# Tuning a two-helix minibinder against tRNA wybutosine-synthesizing protein 5, edit by edit

The target is tRNA wybutosine-synthesizing protein 5, a JmjC-family hydroxylase that helps make a heavily modified base in phenylalanine tRNA. The binder is a 69-residue minibinder that meets it mainly through two helices.

Target sequence: MAEQRLPVPRLRGVSREQFMEHLYPQRKPLVLEGLDLGSCTSKWTVDYLSQVGGTKEVKIHVAAVPQMDFISKNFVYRTLPFNKLVQRAAEETHKEFFISEDEKYYLRSLGEDPRKDVADIRQQFPSLGGDITFPMFFREEQFFSSVFRISSPGLQLWTHYDVMDNFLIQVTGKKRITLFNPRDAQYLYLSGSKSEVLNIDSPDLDKYPLFPKARRYECSLEAGDVLFIPALWFHNVVSEEFGVGVNIFWKHLPSECYDTTDTYGNKDPVAASRAVQILDRALKTLAELPEEYRDFYARQMVLRIQDKAYSKNFE

Starting binder: MKFFSDDDDESRRRSYQETFKLEFKFFLKRLKRYLAKGGNNEEEILRAFRQFMKDLLEEFEFLELEREF

Predicted starting complex, target first:
């Protein structure tokens, strides 16, 4: 068993300048402790969130099992008022008419009009926005979105990467986070941006024999912690308690590298998407050849990609 | 490794089929709980079926939006 488990570094007292000049360029996950996040860490109880967050409708995930699967989808969507979502996510069992006793709830908030608007919780929930201070450890023009993450206890979110940098602010509750290095993508059995390996704690090694080769970076987040997740780093999140988190996303690359229609923040950079489309056409053309010739030229194409596109100095 | 999607139209059809199956499973689980607690009111059951259809149609609409993500 060649499984590696590495801790995510944890630092206190990090200034904006120290982060931007010395930590951010390393492009590695980092837990920032002790940042001044405002009053949210003390104020955001279930009752307060319900009263102050009000009845704004939110699109939510409802799951019957703890391990959510976004590839084969084992959850449904519902629309609930924000206050009702918070109350149900905090309950371990439900007594309300005609709902399951043990169903679980997950909110990743969307913009007002998801086709046109990026999410920004400070604008969408102004009273709650006054309670939180975002660590703006990036240039303001890089800001993309901010979203609530509110989850029932015990939910495990699927392993995936994001195309933008983000801070995961743990306002209340506890999370266990597992991250995987982008260089280990080949071991994660990807379907788009998501890994097919659902149970990363006890994976099916008959089905996923390469998975143990992926280097695991682990941390726990408690109220007040902020995790930096660089773009392209894979992550899996377990909510160990009912809790409230906030993600702040920002653009690492110049804005023109990103898809201008992407209000959700999950579309690959334009050049990457175009390159994949060109590759798909090349593969279609290659499939016109008999198998022996196709295999021969496919292997040469892989060698050219390795020679021309791979970084030589990564360790 | 990132795969391109070979599953465009077929994946969409399977997504709607799998969504319907999952929604129906949720509905049946909720109905089972209602009956186990002594529920037997026909108007409540009919209202539950109407809500199921409403939820399903709203989810299909959201899945179209989700594909744009």
């Amino acid at each position: 068993m060649a499984e590696q488990r590495l801790p995510v570094p944890r630092l206190r007292g990090v200034s904006r300048e120290q982060f931007m000049e010395h930590l951010y360029p390393q492009r590695k996950p980092l837990v920032l402790e002790g940042l001044d996040l405002g009053s949210c860490t003390s104020k955001w109880t279930v009752d307060y969130l319900s009263q102050v967050g009000g009845t704004k409708e939110v699109k939510i995930h409802v799951a019957a099992v703890p391990q959510m699967d976004f590839i084969s989808k084992n959850f449904v969507y519902r629309t609930l008022p924000f206050n009702k979502l918070v109350q149900r996510a905090a309950e371990e069992t439900h007594k309300e008419f005609f709902i399951s006793e043990d169903e679980k709830y997950y909110l990743r908030s969307l913009g007002e009009d998801p086709r046109k608007d990026v999410a920004d919780i400070r604008q969408q929930f102004p009273s709650l926005g006054g309670d939180i201070t975002f660590p703006m450890f990036f240039r303001e023009e890089q800001f993309f979105s901010s979203v609530f993450r509110i989850s029932s206890p015990g939910l495990q979110l699927w392993t995936h990467y994001d195309v933008m940098d983000n801070f995961l602010i743990q306002v209340t509750g506890k999370k266990r986070i597992t991250l995987f290095n982008p260089r280990d993508a080949q071991y994660l059995y990807l379907s788009g941006s998501k890994s097919e390996v659902l149970n990363i704690d006890s994976p099916d090694l008959d089905k996923y024999p390469l998975f143990p080769k992926a280097r695991r970076y682990e941390c726990s987040l408690e109220a007040g912690d902020v995790l930096f997740i660089p773009a392209l780093w894979f992550h899996n999140v377990v909510s160990e308690e009912f809790g409230v988190g906030v993600n702040i996303f920002w653009k690492h690359l110049p804005s023109e590298c990103y898809d201008t229609t992407d209000t959700y923040g999950n579309k690959d950079p334009v050049a990457a998407s175009r390159a994949v489309q060109i590759l798909d056409r090349a593969l279609k053309t290659l499939a016109e050849l008999p198998e022996e010739y196709r295999d021969f030229y496919a292997r040469q194409m892989v060698l050219r990609i390795q020679d021309k596109a791979y970084s030589k100095n990564f360790e | 490794m990132k795969f391109f999607s070979d599953d465009d139209d077929e994946s969409r059809r399977r997504s709607y089929q799998e969504t319907f199956k999952l929604e129906f499973k949720f509905f049946l689980k909720r109905l089972k709980r209602y009956l186990a607690k002594g529920g037997n009111n026909e108007e409540e059951i009919l209202r539950a079926f109407r809500q199921f259809m409403k939820d399903l149609l709203e989810e299909f609409e959201f899945l179209e939006l989700e594909r744009e993500f």

Everything here, structures and outcomes alike, is computed by a predictive model; nothing was measured.

The target's site is a mix of greasy and positively charged surface. Its strands offer Lys59 to His61 and Val76 to Thr79, and its loops add Phe70 to Phe75, Phe98, Ile99, Leu110, Pro114 and Arg115. A helix contributes Ala272 and Val276 at the edge. In the starting design, binder helix 1 covers Val76 and Phe98, while helix 2 runs along Tyr77 and Arg78 towards Arg115. Each mutant below is compared with the working design, meaning the best one so far.

## p.Leu63Val

The predicted affinity of the p.Leu63Val mutant, set against the working design, comes out behind. Residue 63 is on binder helix 2, where leucine makes light contact with the target's Lys73 and Tyr77. Valine makes no lasting contact with either. A likely reason is size: valine is shorter and fills less space. Nearby, binder Glu58 picks up a hydrogen bond to target Thr79, which evidently doesn't compensate. Leu63 stays.

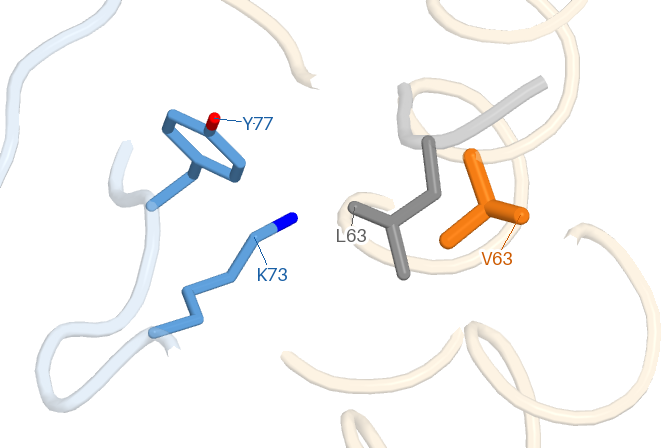
Close-up of p.Leu63Val with the old side chain in gray, the new one in orange and the target's Lys73 and Tyr77 in blue. Dashes in these pictures mark polar contacts in a single prediction; a bond that most other predictions lack is treated as absent in the text.

## p.Met1Leu

On p.Met1Leu, this binder is predicted to hold the target just as the working design does. Met1 sits in the loop at the start of the chain and has no lasting target contact. Leu1 does find some: its side chain rests against the target's Val276, and its backbone hydrogen-bonds to Tyr161. Binder Arg33 also gains a salt bridge with target Glu101. The contacts don't explain why these additions bring no predicted gain. The working design is unchanged.

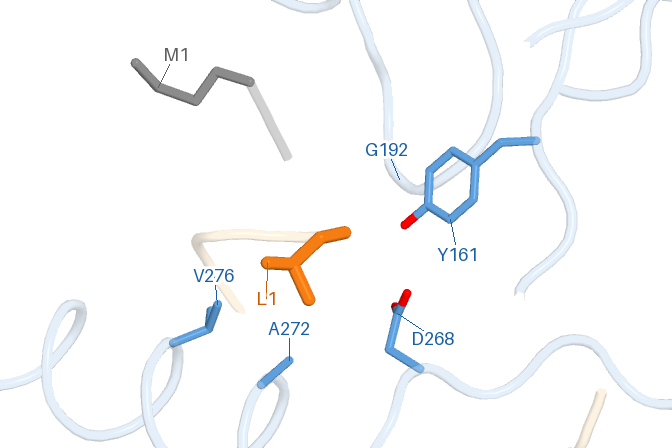
Close-up of p.Met1Leu, with the old binder laid onto the new pose and the target's Tyr161, Gly192, Asp268, Ala272 and Val276 drawn.

## p.Phe4Tyr

p.Phe4Tyr: predicted binding holds steady versus the working design. Phe4, in the same leading loop, lies against the target's Asp280. Tyr4 loses that contact, and the modelled binder settles a little differently. An aromatic ring gains little from an acidic neighbour, so this contact was perhaps never worth much. The edit isn't carried forward.

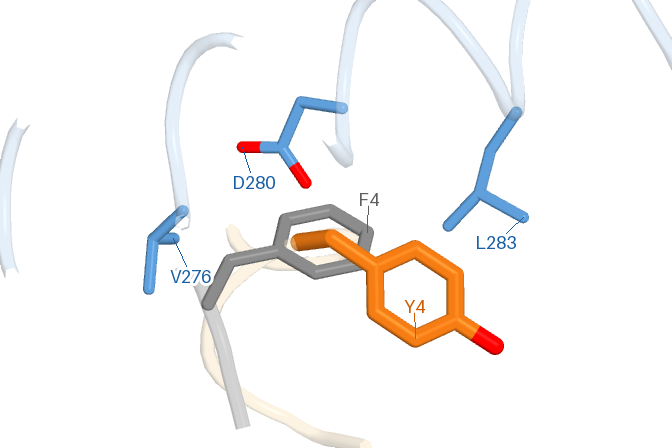
Close-up of p.Phe4Tyr, with the target's Val276, Asp280 and Leu283 drawn.

## p.Glu59Ser

What the p.Glu59Ser mutant does to predicted binding, relative to the working design, is improve it. On binder helix 2, Glu59 touches the target's Val76 and Tyr77 and hydrogen-bonds to the backbone of Tyr77. Ser59 keeps that hydrogen bond and the Tyr77 contact, giving up only Val76. My inference is that a small polar group suits this spot better than a bulky charged one beside a greasy valine. Around it, binder Glu58 now hydrogen-bonds to Thr79 and Leu65 reaches Lys59, while three helix 1 residues let go of target Ser100. Ser59 joins the working design.

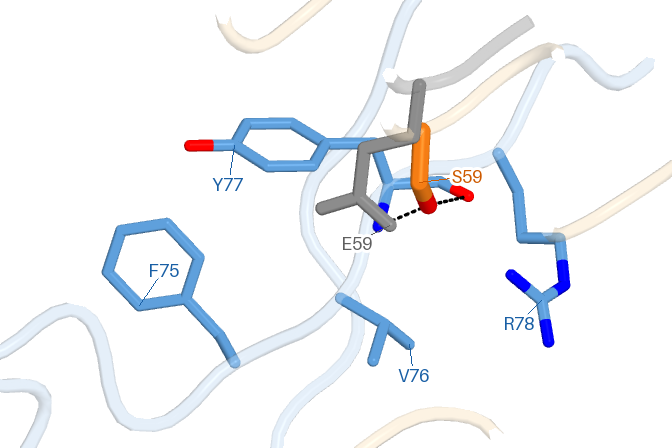
Close-up of p.Glu59Ser, with the target's Phe75, Val76, Tyr77 and Arg78 drawn.

## p.Asp55Trp

Here's my read on p.Asp55Trp: probably no real difference in predicted affinity. Asp55, on helix 2, forms a salt bridge with the target's Arg78. Trp55 gives up the charge pairing but lies against both Arg78 and Phe98. An aromatic ring can sit well on an arginine, so one kind of contact may simply replace the other. The pose also moves, and binder Glu66 trades its salt bridge with Lys73 for contact with Tyr264. Asp55 stays.

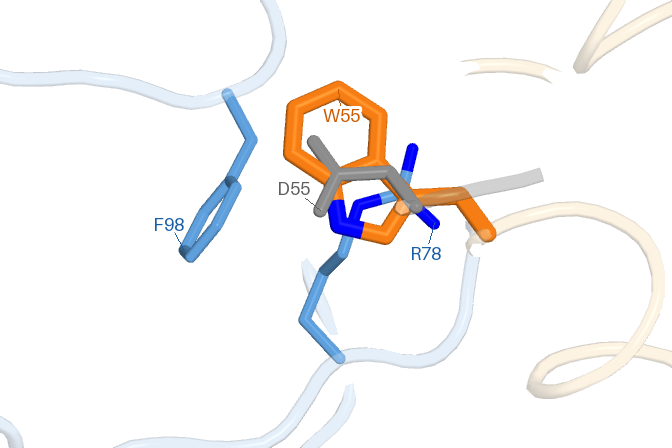
Close-up of p.Asp55Trp, with the target's Arg78 and Phe98 drawn.

## p.Asp55Ala/p.Glu58Tyr

Once p.Asp55Ala/p.Glu58Tyr is made, the predicted interaction with the target is undermined. Ala55 has no charge to pair with the target's Arg78 and hardly meets it. Tyr58 keeps a hydrogen bond to Thr79 and touches Tyr77 and Arg78, but loses Glu58's bond to the backbone of Thr79. The binder shifts, and Ser59 loses its packing against Tyr77. Less negative charge facing Arg78 may be part of the cause, but the pair can't say which edit does the harm. Neither is kept.

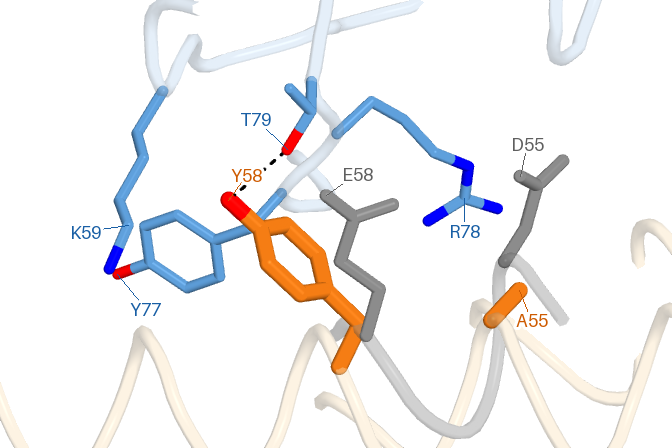
Close-up of p.Asp55Ala/p.Glu58Tyr, with the target's Lys59, Tyr77, Arg78 and Thr79 drawn.

## p.Ser15Asp

The p.Ser15Asp mutant is predicted to come out ahead of the working design in affinity. Ser15, near the start of helix 1, has no lasting target contact. Asp15 comes within light reach of the target's Ile71 and Lys73. A negative charge near a lysine is a plausible source of the gain, though the contact itself is slight. Elsewhere, Ser59 adds a hydrogen bond to Arg78 and Leu63 settles on Tyr77, while Leu22 leaves Val76. Asp15 is carried forward.

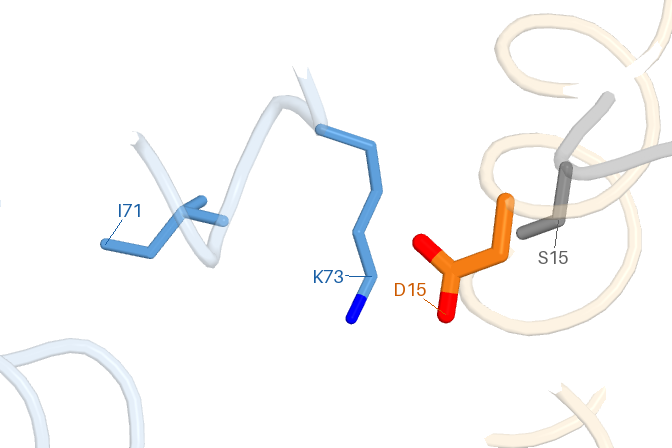
Close-up of p.Ser15Asp, with the target's Ile71 and Lys73 drawn.

## p.Leu65Trp/p.Glu66Met

With p.Leu65Trp/p.Glu66Met, this binder is predicted to hold the target far more loosely. Trp65 still touches the target's Lys59 and Pro114 but loses Arg115. Met66 loses everything Glu66 had: hydrogen bonds to His61 and Tyr77, a salt bridge with Lys73, and packing on Phe70 and Tyr77. Methionine can't replace those polar and charged links, which probably matters, although the bulky tryptophan may share the blame. The whole pose shifts too. Both edits are dropped.

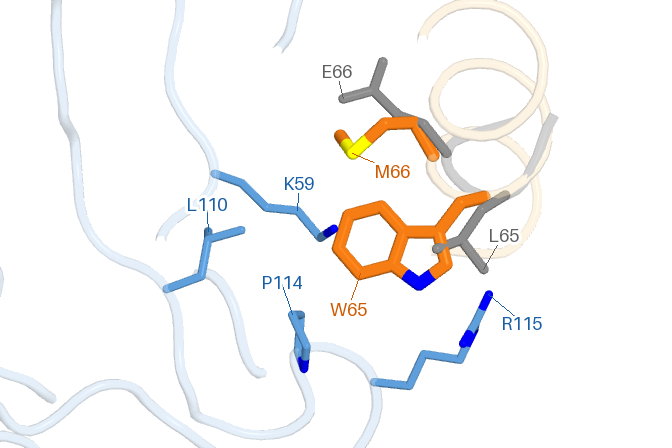
Close-up of p.Leu65Trp/p.Glu66Met, with the old binder laid onto the new pose and the target's Lys59, Leu110, Pro114 and Arg115 drawn.

## p.Phe3Leu

p.Phe3Leu: predicted binding stays level with the working design. Phe3, in the leading loop, rests on the target's Val276. Leu3 makes only slight contact with Val276 and Gly192, while binder Leu22 regains Val76. Both side chains are greasy, which fits the small effect. Phe3 stays.

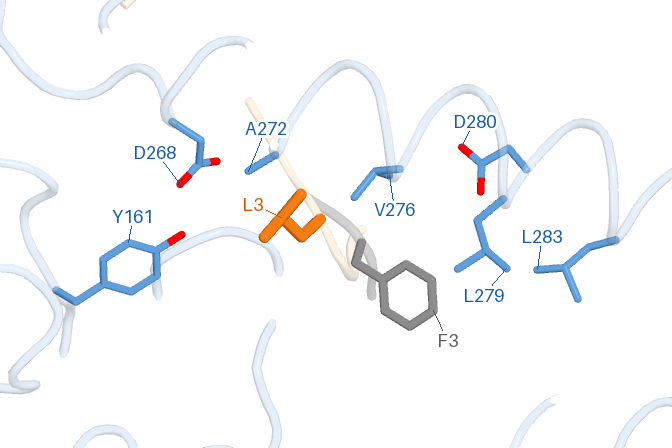
Close-up of p.Phe3Leu, with the target's Tyr161, Asp268, Ala272, Val276, Leu279, Asp280 and Leu283 drawn.

## p.Ser59Gly

What the p.Ser59Gly mutant does to predicted binding, relative to the working design, is reduce it. Ser59 hydrogen-bonds to the backbone of the target's Tyr77 and to Arg78, and packs against Tyr77. Gly59 has no side chain to do any of this, which is the likely reason for the loss. The pose shifts, and a new salt bridge between binder Lys29 and target Asp102 doesn't rescue it. Ser59 stays.

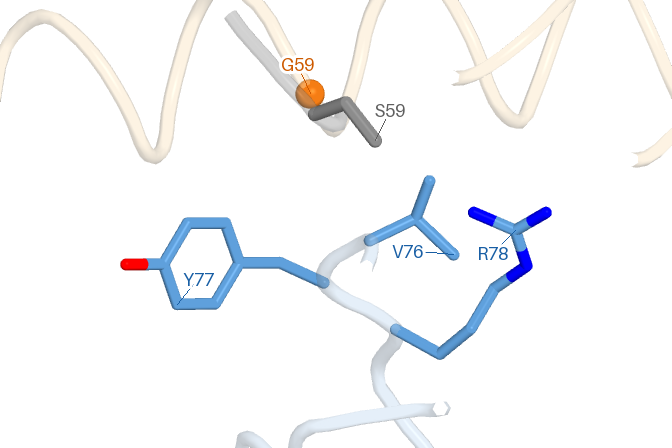
Close-up of p.Ser59Gly, with the target's Val76, Tyr77 and Arg78 drawn.

## p.Glu18Asn/p.Phe26Tyr

Here's my read on p.Glu18Asn/p.Phe26Tyr: probably a gain in predicted affinity. Both residues are on helix 1. Glu18 only grazes the target's Ser72 and Lys73, whereas Asn18 hydrogen-bonds to the backbone of Ser72. Tyr26 keeps all of Phe26's neighbours: Ala64, Val76 and Ile99. Asp15 now forms a salt bridge with Lys73, as Glu66 gives its own up. The new hydrogen bond may help, but the two edits came together, so the credit can't be divided. Both are kept.

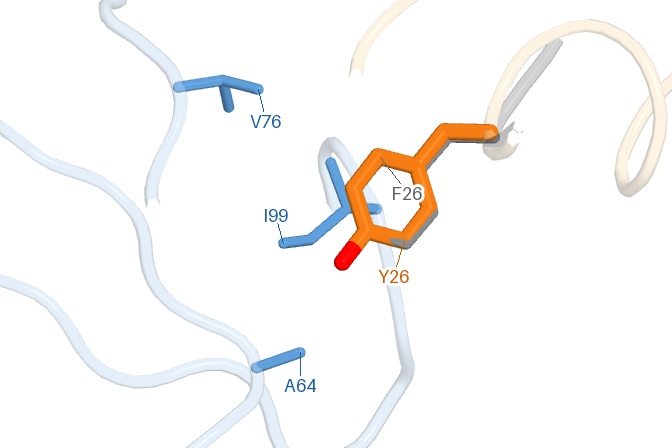
Close-up of p.Phe26Tyr from this double mutant, with the target's Ala64, Val76 and Ile99 drawn.

## p.Phe3Leu, on the updated design

Once p.Phe3Leu is made in this new background, the predicted interaction is preserved as in the working design. This time Leu3 keeps the full contact with the target's Val276 that Phe3 makes. One greasy side chain appears to serve as well as the other here. Phe3 stays.

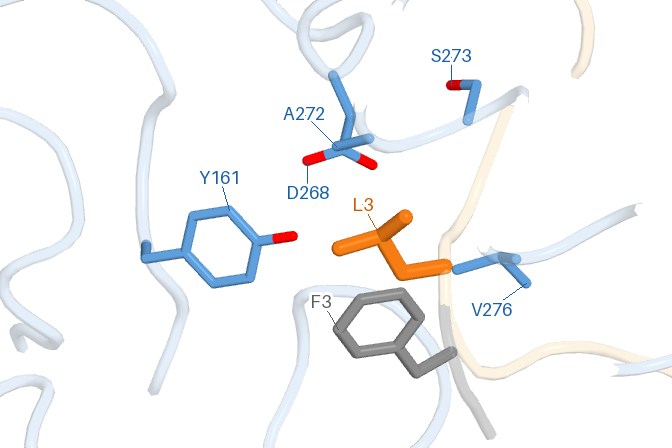
Close-up of p.Phe3Leu in the updated design, with the target's Tyr161, Asp268, Ala272, Ser273 and Val276 drawn.

## p.Asp55Asn

The predicted affinity of the p.Asp55Asn mutant comes out even with the working design. Asn55 still lies against the target's Arg78 but, being uncharged, loses the salt bridge. Contact with Arg78 may matter more here than the charge pairing, which also fits the tryptophan result. Asp55 stays.

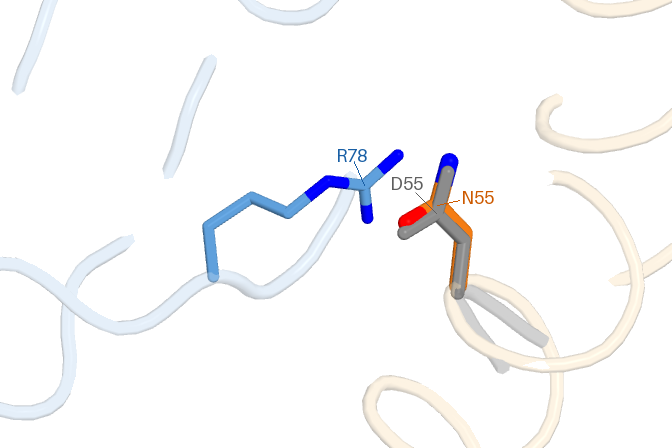
Close-up of p.Asp55Asn, with the target's Arg78 drawn.

## p.Glu68His

On p.Glu68His, the prediction is that the binder grips the target just like the working design. Glu68, near the end of helix 2, forms a salt bridge with the target's Arg115, and its backbone hydrogen-bonds to Lys267. His68 keeps the backbone bond and still touches Arg115. Phe4 gains Asp268, Ala272 and Val276 as Phe3 leaves Val276, so the losses may be offset. Glu68 stays.

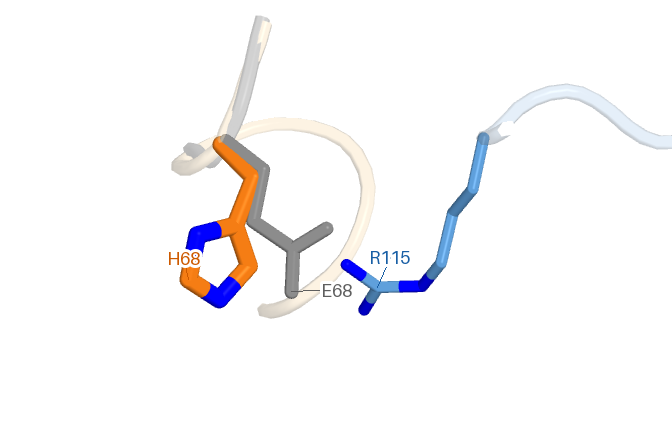
Close-up of p.Glu68His, with the target's Arg115 drawn.

## p.Glu23Asp/p.Glu66Gln

p.Glu23Asp/p.Glu66Gln: predicted binding deteriorates sharply versus the working design. On helix 1, Asp23 keeps the salt bridge with the target's Arg78 but, being shorter, loses Val76. Gln66 actually gains contacts, with Tyr264 and Asn266 joining His61, Phe70 and Tyr77. The pose shifts, and Asn18 loses its hydrogen bond to Ser72. These contacts don't fully explain so large a drop, nor which edit drives it. Neither is kept.

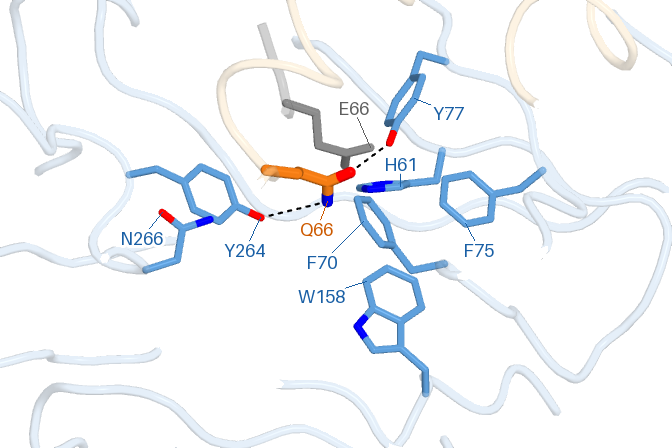
Close-up of p.Glu66Gln from this double mutant, with the target's His61, Phe70, Phe75, Tyr77, Trp158, Tyr264 and Asn266 drawn.

## p.Glu23Gln/p.Glu58Pro

What the p.Glu23Gln/p.Glu58Pro mutant does to predicted binding, relative to the working design, is reduce it by a wide margin. Gln23 stays on the target's Val76 and hydrogen-bonds to Arg78 and the backbone of Tyr77, though the salt bridge is gone. Pro58 loses all of Glu58's links to Arg78 and Thr79. Proline also tends to disrupt helices, so it is the likelier culprit, but the pair doesn't prove it. Both edits are dropped.

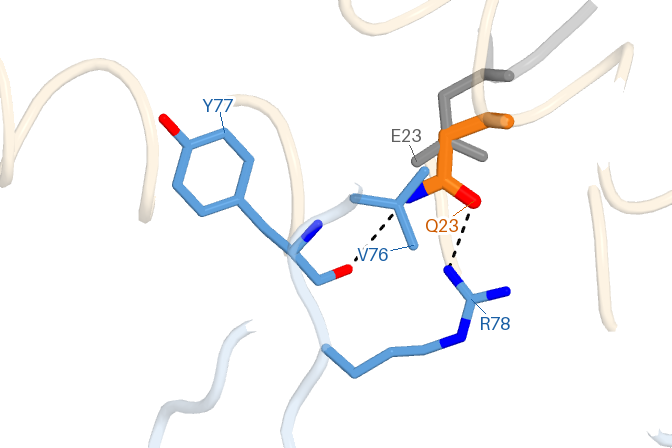
Close-up of p.Glu23Gln from this double mutant, with the target's Val76, Tyr77 and Arg78 drawn.

## p.Glu58Tyr

Here's my read on p.Glu58Tyr alone: probably no real difference in predicted affinity. Tyr58 gives up the hydrogen bond to the backbone of the target's Thr79 but keeps one to its side chain, adds one to Lys59, and touches Tyr77 and Arg78. The new contacts plausibly balance the lost charge. This hints that Asp55Ala was the costlier half of the earlier pair, though the background has changed since. Glu58 stays.

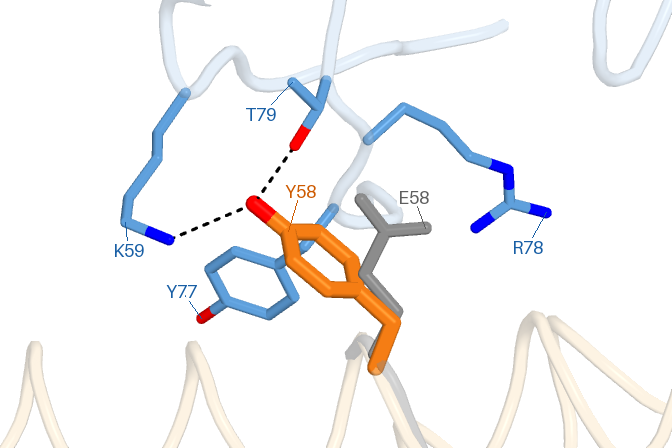
Close-up of p.Glu58Tyr, with the target's Lys59, Tyr77, Arg78 and Thr79 drawn.

## The best design overall

The best design carries p.Ser15Asp/p.Glu18Asn/p.Phe26Tyr/p.Glu59Ser and is predicted to bind far better than the starting binder.

Final binder: MKFFSDDDDESRRRDYQNTFKLEFKYFLKRLKRYLAKGGNNEEEILRAFRQFMKDLLESFEFLELEREF

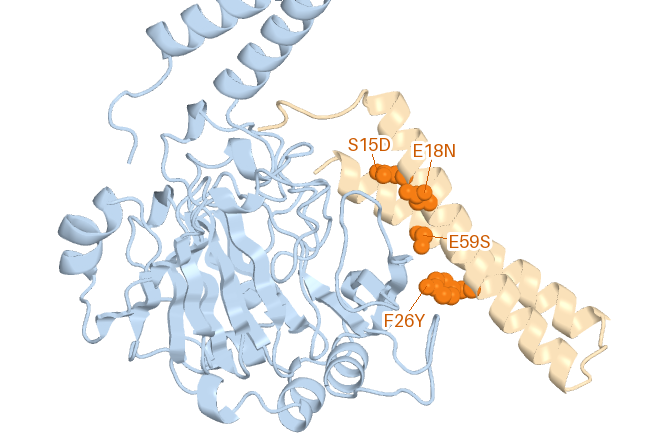
The whole final complex, with the target in pale blue, the binder in pale orange and the side chains that differ from the start shown as orange spheres.

## What this target wants from a binder

The predictions favor a helix 2 that fits closely along the target's Tyr77 to Thr79 strand. Position 59 wants a small polar side chain: serine beats both glutamate and glycine. Position 63 wants leucine's reach rather than valine's. Position 55 tolerates aspartate, asparagine or tryptophan, all of which touch Arg78; alanine is suspect, though tested only in a pair. Position 58 accepts glutamate or tyrosine, and proline looks best avoided.

On helix 1, an acid at position 15 suits Lys73. Asn18 and Tyr26 are favored as a pair, with their separate shares unknown. Glu23, Leu65 and Glu66 are safest left alone, since every mutant touching them fares far worse, though always in pairs. The leading loop and position 68 are forgiving: Met1, Phe3, Phe4 and Glu68 all take the swaps tried with no real predicted change, so they are poor places to look for gains.